# Side-chain swaps in a minibinder against a cyanobacterial toxin

The binder covers a sheet of strands on the target, a neighboring helical patch and a stretch near the C-terminus. The target is the cytotoxic translational repressor of a toxin-antitoxin stability system from Cyanophyceae, and the binder is an 83-residue miniprotein. All structures and binding changes here are computed, not measured in the lab.

Target sequence: MTAQTSKATRTVTVHSSMLPGLDTLQTKGEKGVFEVIESLKDFSETFVKEKKIKTATASDNQDYYMISAPNDYRIIFYLEGEEIIVFDIFLKQRLALFADKAEKTTK

Starting binder: GSHPPFLSGPLTEEQLRRVLEVAARVFREREGLNVSVEELKELIRRAKDDFNYPPAIYAFQVGDKIWVFFMDENGEVVYVVFH

This is the structural model for those sequences.
């Protein structure tokens, strides 16, 4: 079995909705985020385990993935055939809305 | 498989309200959390992201889970949870 580099044929595309965000990341010099995006061309089952990529099925019955990036960024992507589509990039701090203060309230 | 395109760019106030209404319902039904749309809007406002534009995708952390909500091109709210 050859060392499988067929994943290098995957195209990584950033969804057009993210273009303003990419400009912001470029201006801020977030090189690590772009390196993680580029690395997604190597997506495989081994890559998922190695990078601790989270996988979930959404309410539209489609699969979505999340990978961590340097400086507390999170990247959400999905697969379209052999293409990888990045459609959200955000800071973890945006996510901390319900952390330790989340408790069930009496209805 | 293919994913339907989601709405790009900022949501209108009406679209945001619909997204947050779904989120509030999902949080009540799936997490047992009683939160209002207004509480969710306040949490979003406090999140201090440095984006210069309002997001079209809204993420919330609940315990060790990350809930993500967005609207597809048909105006339907899609949600996904990452553990």
């Amino acid at each position: 079995m050859t060392a499988q580099t067929s994943k290098a044929t995957r195209t990584v595309t950033v969804h057009s909705s993210m273009l303003p965000g990419l400009d912001t990341l470029q201006t801020k010099g977030e090189k690590g985020v772009f390196e993680v995006i580029e690395s997604l061309k190597d997506f495989s089952e081994t890559f998922v385990k190695e990078k601790k990529i989270k996988t979930a099925t959404a309410s539209d019955n489609q699969d979505y993935y999340m990978i961590s990036a340097p400086n507390d960024y999170r990247i959400i992507f999905y697969l379209e055939g052999e293409e990888i589509i990045v459609f959200d990039i955000f800071l973890k701090q945006r996510l901390a809305l319900f952390a330790d203060k989340a408790e069930k309230t009496t209805k | 498989g293919s994913h339907p395109p989601f709405l790009s760019g900022p949501l209108t106030e009406e679209q945001l309200r619909r997204v947050l209404e779904v989120a509030a319902r999902v949080f009540r039904e799936r997490e047992g959390l009683n939160v209002s749309v207004e509480e969710l809007k306040e949490l979003i406002r406090r999140a201090k992201d440095d984006f210069n534009y309002p997001p079209a995708i809204y993420a919330f952390q609940v315990g060790d889970k990350i809930w993500v909500f967005f609207m597809d091109e048909n105006g339907e709210v899609v949600y996904v949870v990452f553990h």

Each mutant is made from, and compared with, the best design so far, called the parent.

## Ile57Tyr and Val81Met

Problem: What happens when binder loop residue Ile57 becomes tyrosine and Val81, in the third strand, becomes methionine?

Solution: Predicted affinity is lower, so the parent stays. Ile57 rests against target Phe87 and Asp88, whereas tyrosine hydrogen-bonds to Asp88 and leaves Phe87. Met81, like the valine, only grazes the target, and binder Val68 loses target Ile76. Lost nonpolar contact may be the cost, but this pair alone cannot assign blame.

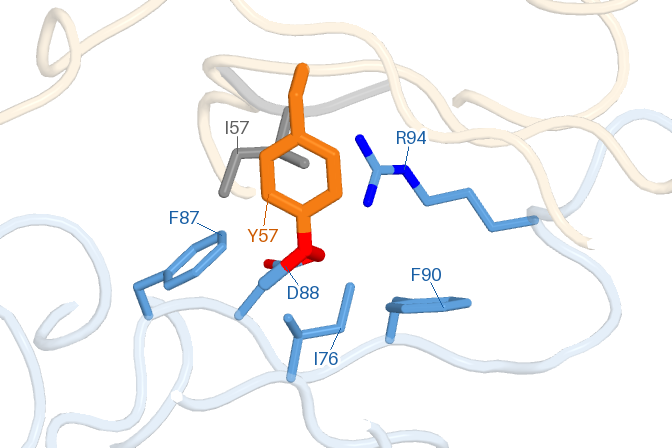
Ile57Tyr near target Phe87 and Asp88, with the old side chain gray, the new one orange and target residues blue. Each close-up shows one of several predicted models, with close polar atoms joined by dashes; a bond that most other predictions lack is treated as absent in the text.

## Phe6His and Phe82Tyr

Problem: How does the binder fare with histidine at loop position 6 and tyrosine at third-strand position 82?

Solution: The pair is predicted to be neutral and is not kept. His6 stays against target His15 and Phe87, hydrogen-bonding to His15 but leaving Ser17. Tyr82 retains much of the phenylalanine's site while losing target Thr55 and Ile76. Gains and losses may cancel.

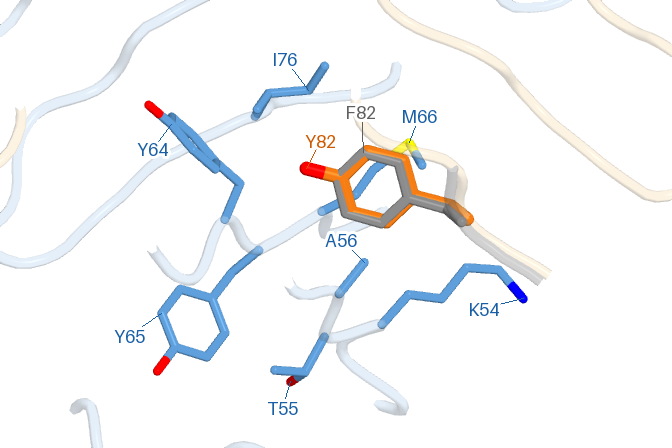
Phe82Tyr beside target Lys54, Tyr64 and Met66.

## Tyr53Pro

Problem: What does proline do in place of the binder's loop residue Tyr53?

Solution: Predicted affinity hardly moves, and the parent stays. Tyrosine lies against target Pro20 and Gly21, while proline reaches only Pro20. Binder Phe51 picks up target Met18 and Gly21, perhaps making up the difference.

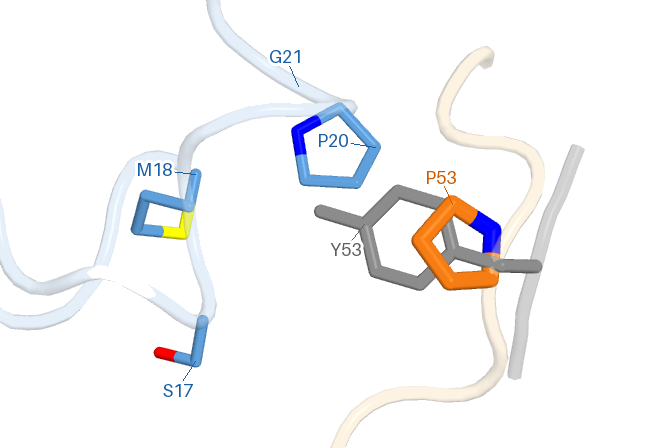
Tyr53Pro beside target Pro20 and Gly21.

## Phe51Lys

Problem: What follows when the binder's aromatic loop residue Phe51 becomes a charged lysine?

Solution: The swap is computed to be neutral and is set aside. Phenylalanine touches target Phe90, but lysine finds no lasting partner. Elsewhere, binder Val81 gains a backbone hydrogen bond with target Thr57, which may compensate.

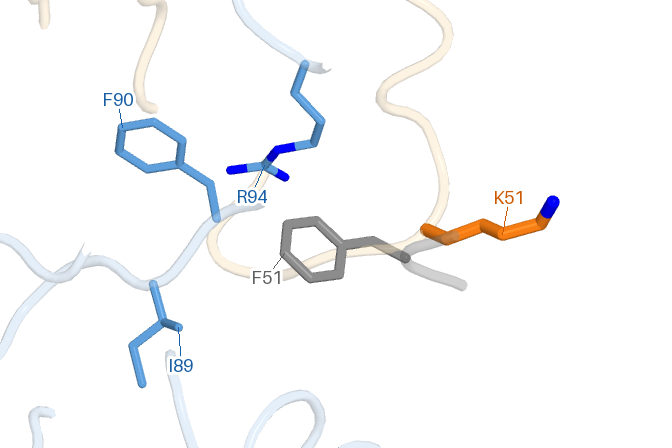
Phe51Lys near target Ile89, Phe90 and Arg94.

## Ala59Leu and Tyr79Val

Problem: What comes of enlarging Ala59 to leucine in the binder's first strand while shrinking Tyr79 to valine in its third?

Solution: This mutant is expected to enhance affinity and becomes the parent. Alanine meets only target Phe90, while leucine also reaches Arg94 and Leu95, plausibly filling a largely nonpolar gap. Val79 gives up packing against target Ser59 but keeps the backbone hydrogen bonds to it. Binder Pro54 also gains target Ser17 and Met18. Neither swap is tested alone, so the credit belongs to the pair.

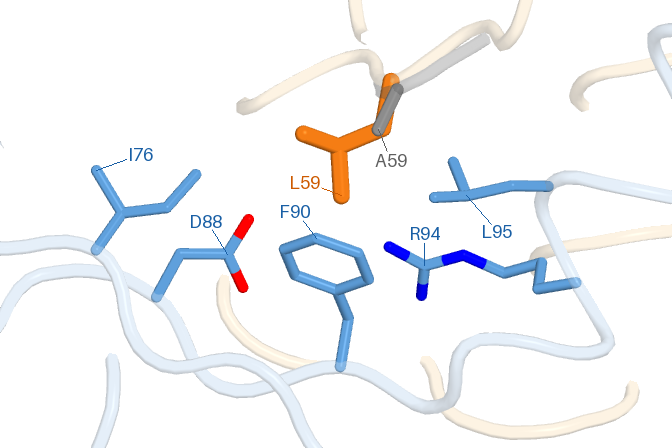
Ala59Leu among target Phe90, Arg94 and Leu95.

## Phe6His

Problem: What does histidine at binder loop position 6 do by itself?

Solution: No real change in affinity is expected, so Phe6 stays. Its contacts with target His15 and Phe87 vanish in the mutant, but binder Leu7 takes up both. A nonpolar neighbor appears able to stand in for the ring.

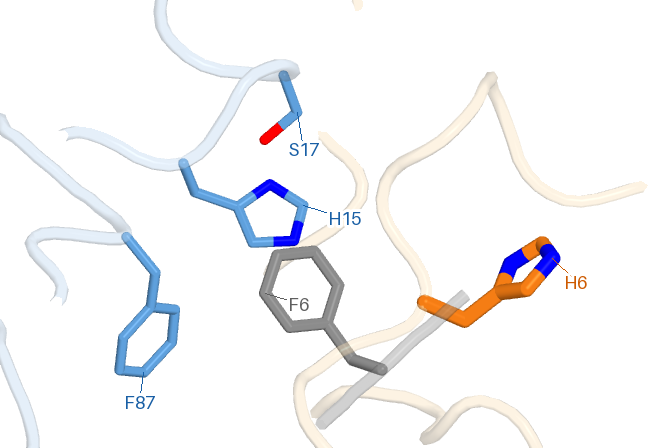
Phe6His near target His15, Ser17 and Phe87.

## Phe6Val and Phe51His

Problem: How does the binder respond when its loop phenylalanines 6 and 51 become valine and histidine?

Solution: The mutant is predicted to be neutral and is not carried forward. Val6 keeps target Phe87 but loses His15. In this parent, Phe51 nestles against target Gly21, Thr24, Leu25 and Ile89, whereas histidine only brushes Gly21 and Thr24. The contacts do not explain why these losses cost so little.

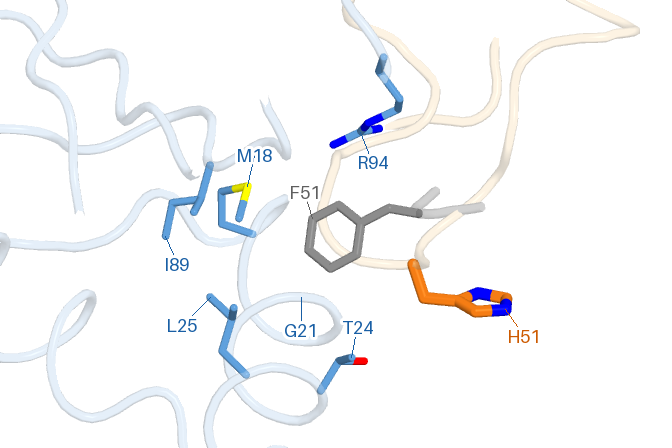
Phe51His near target Gly21, Thr24, Leu25 and Ile89.

## Glu39Ile and Tyr53Phe

Problem: What is the effect of isoleucine for Glu39 in the binder's second helix, together with phenylalanine for loop residue Tyr53?

Solution: Predicted affinity is about the same, and the parent stands. Glu39 has no stable partner, and isoleucine merely skims target Ala102. Phe53 keeps target Pro20 but loses Gly21, suggesting that the tyrosine hydroxyl adds little.

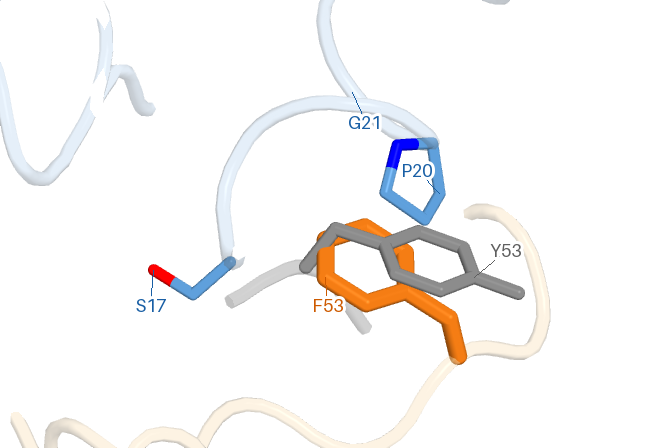
Tyr53Phe near target Pro20 and Gly21, with the old binder laid onto the new pose.

## Ile57Tyr

Problem: How does tyrosine at binder loop position 57 fare without a second swap?

Solution: It is predicted to destabilize the complex, so Ile57 stays. Tyrosine again gains a hydrogen bond to target Asp88 and loses Phe87, while binder Tyr53 and Pro54 shed contacts with the helical patch. The polar bond seems a poor exchange for isoleucine's nonpolar fit.

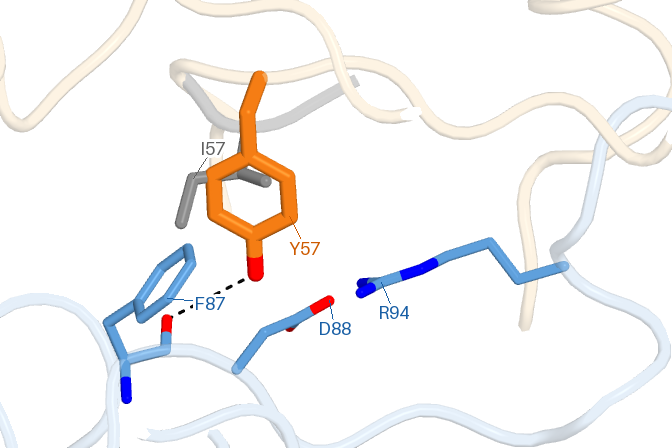
Ile57Tyr beside target Phe87, Asp88 and Arg94.

## Leu59Trp

Problem: What happens when Leu59, in the binder's first strand, grows into tryptophan?

Solution: The swap is computed to be unfavorable and is dropped. Tryptophan keeps target Phe90 and Leu95 and hydrogen-bonds to Asp88, but loses Arg94. Binder Tyr53 also leaves target Gly21, and binder Pro54 leaves Ser17 and Asp88. The site probably has room for leucine, while the bulky indole disturbs the adjoining loop.

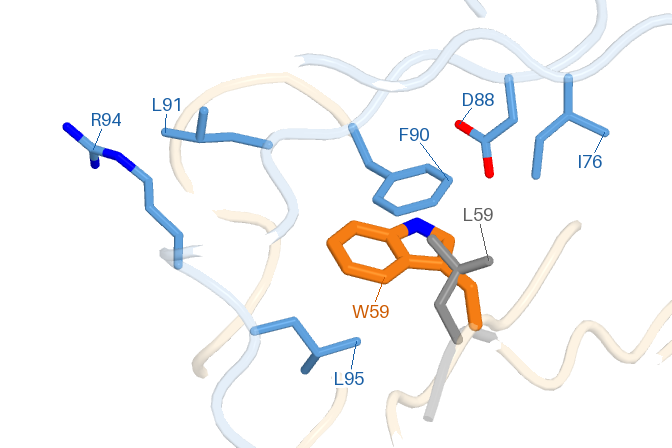
Leu59Trp among target Asp88, Phe90, Arg94 and Leu95.

## Val35Gln and Leu43Phe

Problem: What results from glutamine at binder loop position 35 plus phenylalanine at position 43 in the second helix?

Solution: Affinity is expected to hold steady, and neither swap is kept. Val35 has no firm contact in this parent, and glutamine only grazes target Phe98 and Glu103. Phe43 leans on target Phe98 just as leucine does, so either nonpolar side chain seems to serve.

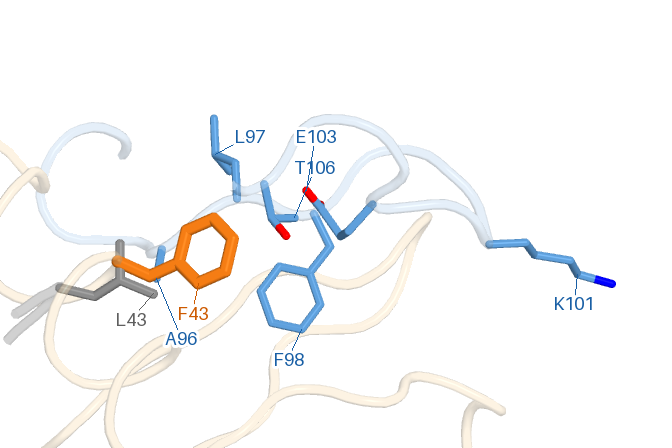
Leu43Phe near target Leu97, Phe98 and Lys101.

## Glu42Ala

Problem: What does trimming Glu42 to alanine do in the binder's second helix?

Solution: The swap is predicted to be neutral, leaving the parent in place. Neither side chain engages the target consistently, so the negative charge appears to matter little to the interface.

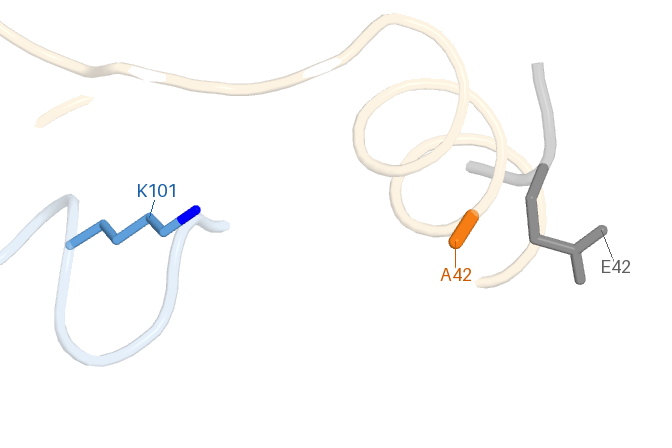
Glu42Ala near target Lys101.

## Tyr53Arg

Problem: How does the binder fare with a positively charged arginine in place of loop residue Tyr53?

Solution: The swap is predicted to stabilize the complex, and this mutant becomes the parent. Tyrosine faces target Pro20 and Gly21, but arginine forms a salt bridge with target Asp88 and lies along Ile89 and Phe90. Binder Asn52 takes over Pro20 and makes a backbone hydrogen bond with Gly21. Binder Asp50 gains a salt bridge to target Arg94 as binder Ala47 loses touch with it. Since proline and phenylalanine bring no predicted gain here, arginine's charge and reach are the likely cause.

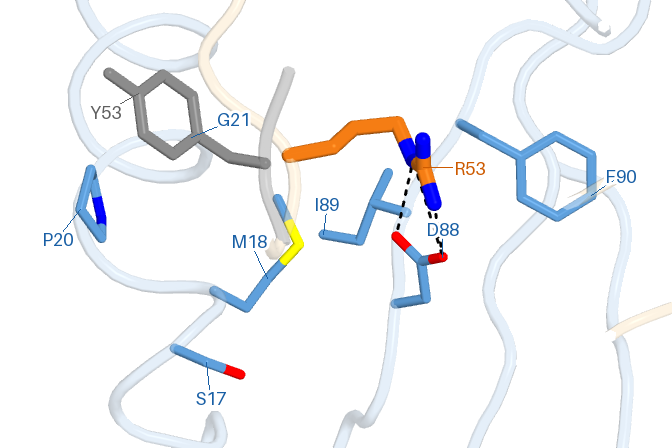
Tyr53Arg with target Pro20, Gly21, Asp88, Ile89 and Phe90.

## Ile57Thr

Problem: What happens when binder loop residue Ile57 becomes threonine, also branched but smaller and polar?

Solution: Predicted affinity is far lower, and the parent stays. Threonine still touches target Phe87 and Asp88 and adds a hydrogen bond to Asp88. However, binder Asp50 loses its salt bridge to target Arg94, binder Phe51 leaves target Phe90, and the binder's N-terminal contacts shift. As with tyrosine, a hydroxyl-bearing side chain seems to unsettle the surrounding loop.

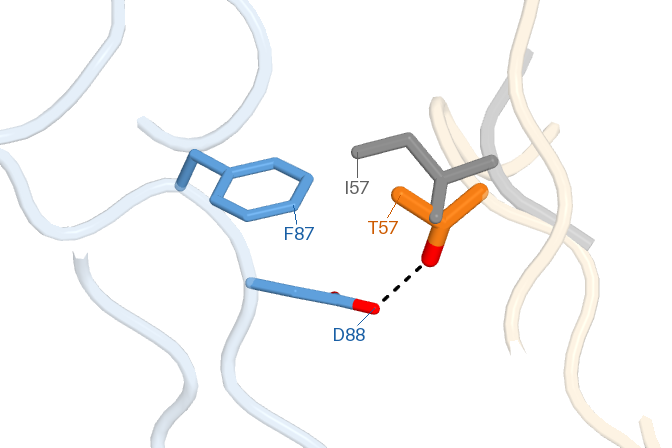
Ile57Thr beside target Phe87 and Asp88.

## Phe6Tyr and Phe82Trp

Problem: What comes of tyrosine at binder loop position 6 combined with tryptophan at third-strand position 82?

Solution: The pair is expected to reduce affinity sharply and is discarded. Both rings keep their old partners and add hydrogen bonds, Tyr6 to target His15 and Ser17, and Trp82 to the backbone of target Lys54. Yet binder Phe51 loses target Phe90, and binder Asn52 loses Pro20 and Gly21. Larger rings may shift the binder's seating, though neither swap can be singled out.

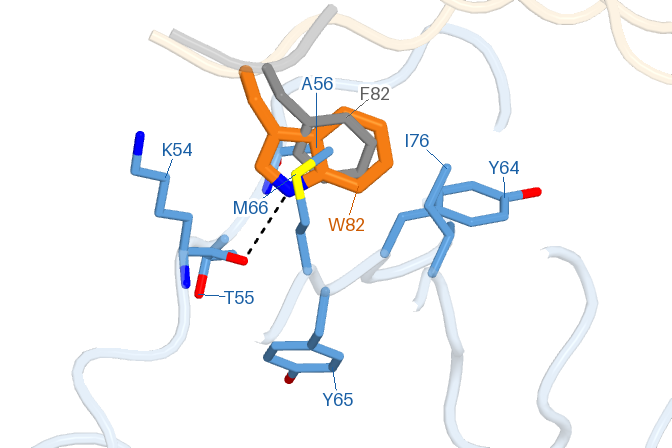
Phe82Trp among target Lys54, Tyr64, Met66 and Ile76.

## Glu31Lys and Phe60His

Problem: What is the effect of lysine for Glu31 in the binder's first helix, with histidine for Phe60 in its first strand?

Solution: The mutant is predicted to be strongly deleterious, so the parent remains. Position 31 has no regular target partner either way. Phe60 lies against target Ala96 and Phe98, while histidine loses Ala96, keeps Phe98 and hydrogen-bonds to its backbone. Binder Phe27 and Leu40 both lose Phe98. A polar ring probably disrupts this nonpolar cluster, although the charge reversal may contribute.

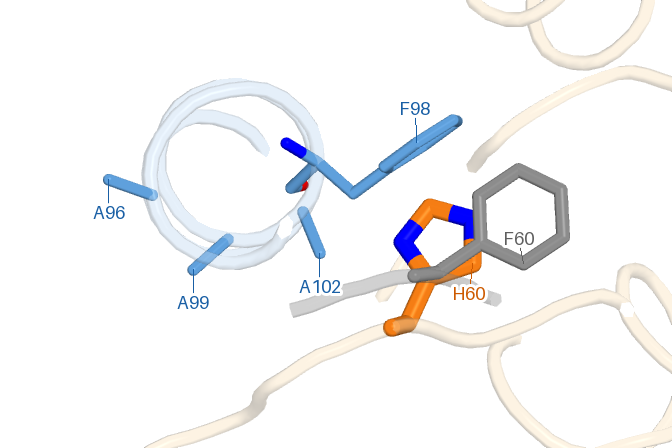
Phe60His beside target Ala96 and Phe98.

## What this target wants

The best design carries Tyr53Arg, Ala59Leu and Tyr79Val. Its predicted affinity is far higher than the starting binder's, and its interface is modelled with confidence.

Final binder: GSHPPFLSGPLTEEQLRRVLEVAARVFREREGLNVSVEELKELIRRAKDDFNRPPAIYLFQVGDKIWVFFMDENGEVVVVVFH

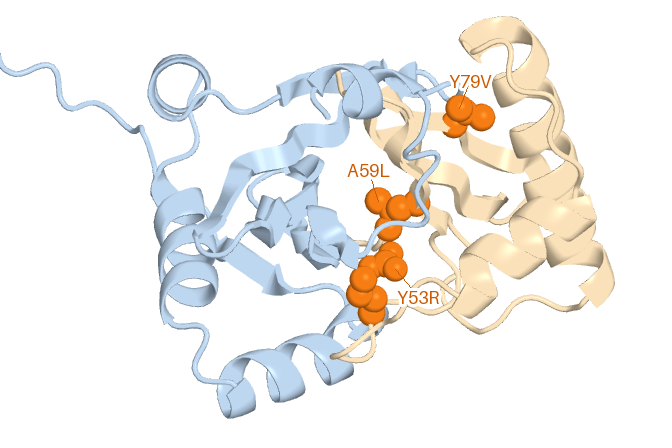
The final complex, with the target pale blue, the binder pale orange and side chains that differ from the start as orange spheres.

The predictions favor a close fit to the target's stretch from Phe87 to Leu95: arginine at binder position 53 to pair with target Asp88, isoleucine at 57 against Phe87, and a medium-sized nonpolar side chain at 59 against Phe90 and Leu95. Leucine's benefit there is seen only together with Val79.

The favored design also surrounds target Phe98 with nonpolar binder residues, including Phe27, Leu40, Leu43 and Phe60. Binder Phe82 sits on the target's sheet, and binder Gln61 and Val79 supply backbone hydrogen bonds. Binder positions 6, 42 and 51 look more forgiving, at least before Arg53 arrives.

The predictions argue against tyrosine or threonine at 57 and tryptophan at 59 and, from paired swaps only, against histidine at 60 and tryptophan at 82. Each adds a hydrogen bond while contacts elsewhere fall away, so a new polar contact appears worthwhile only when the surrounding fit survives.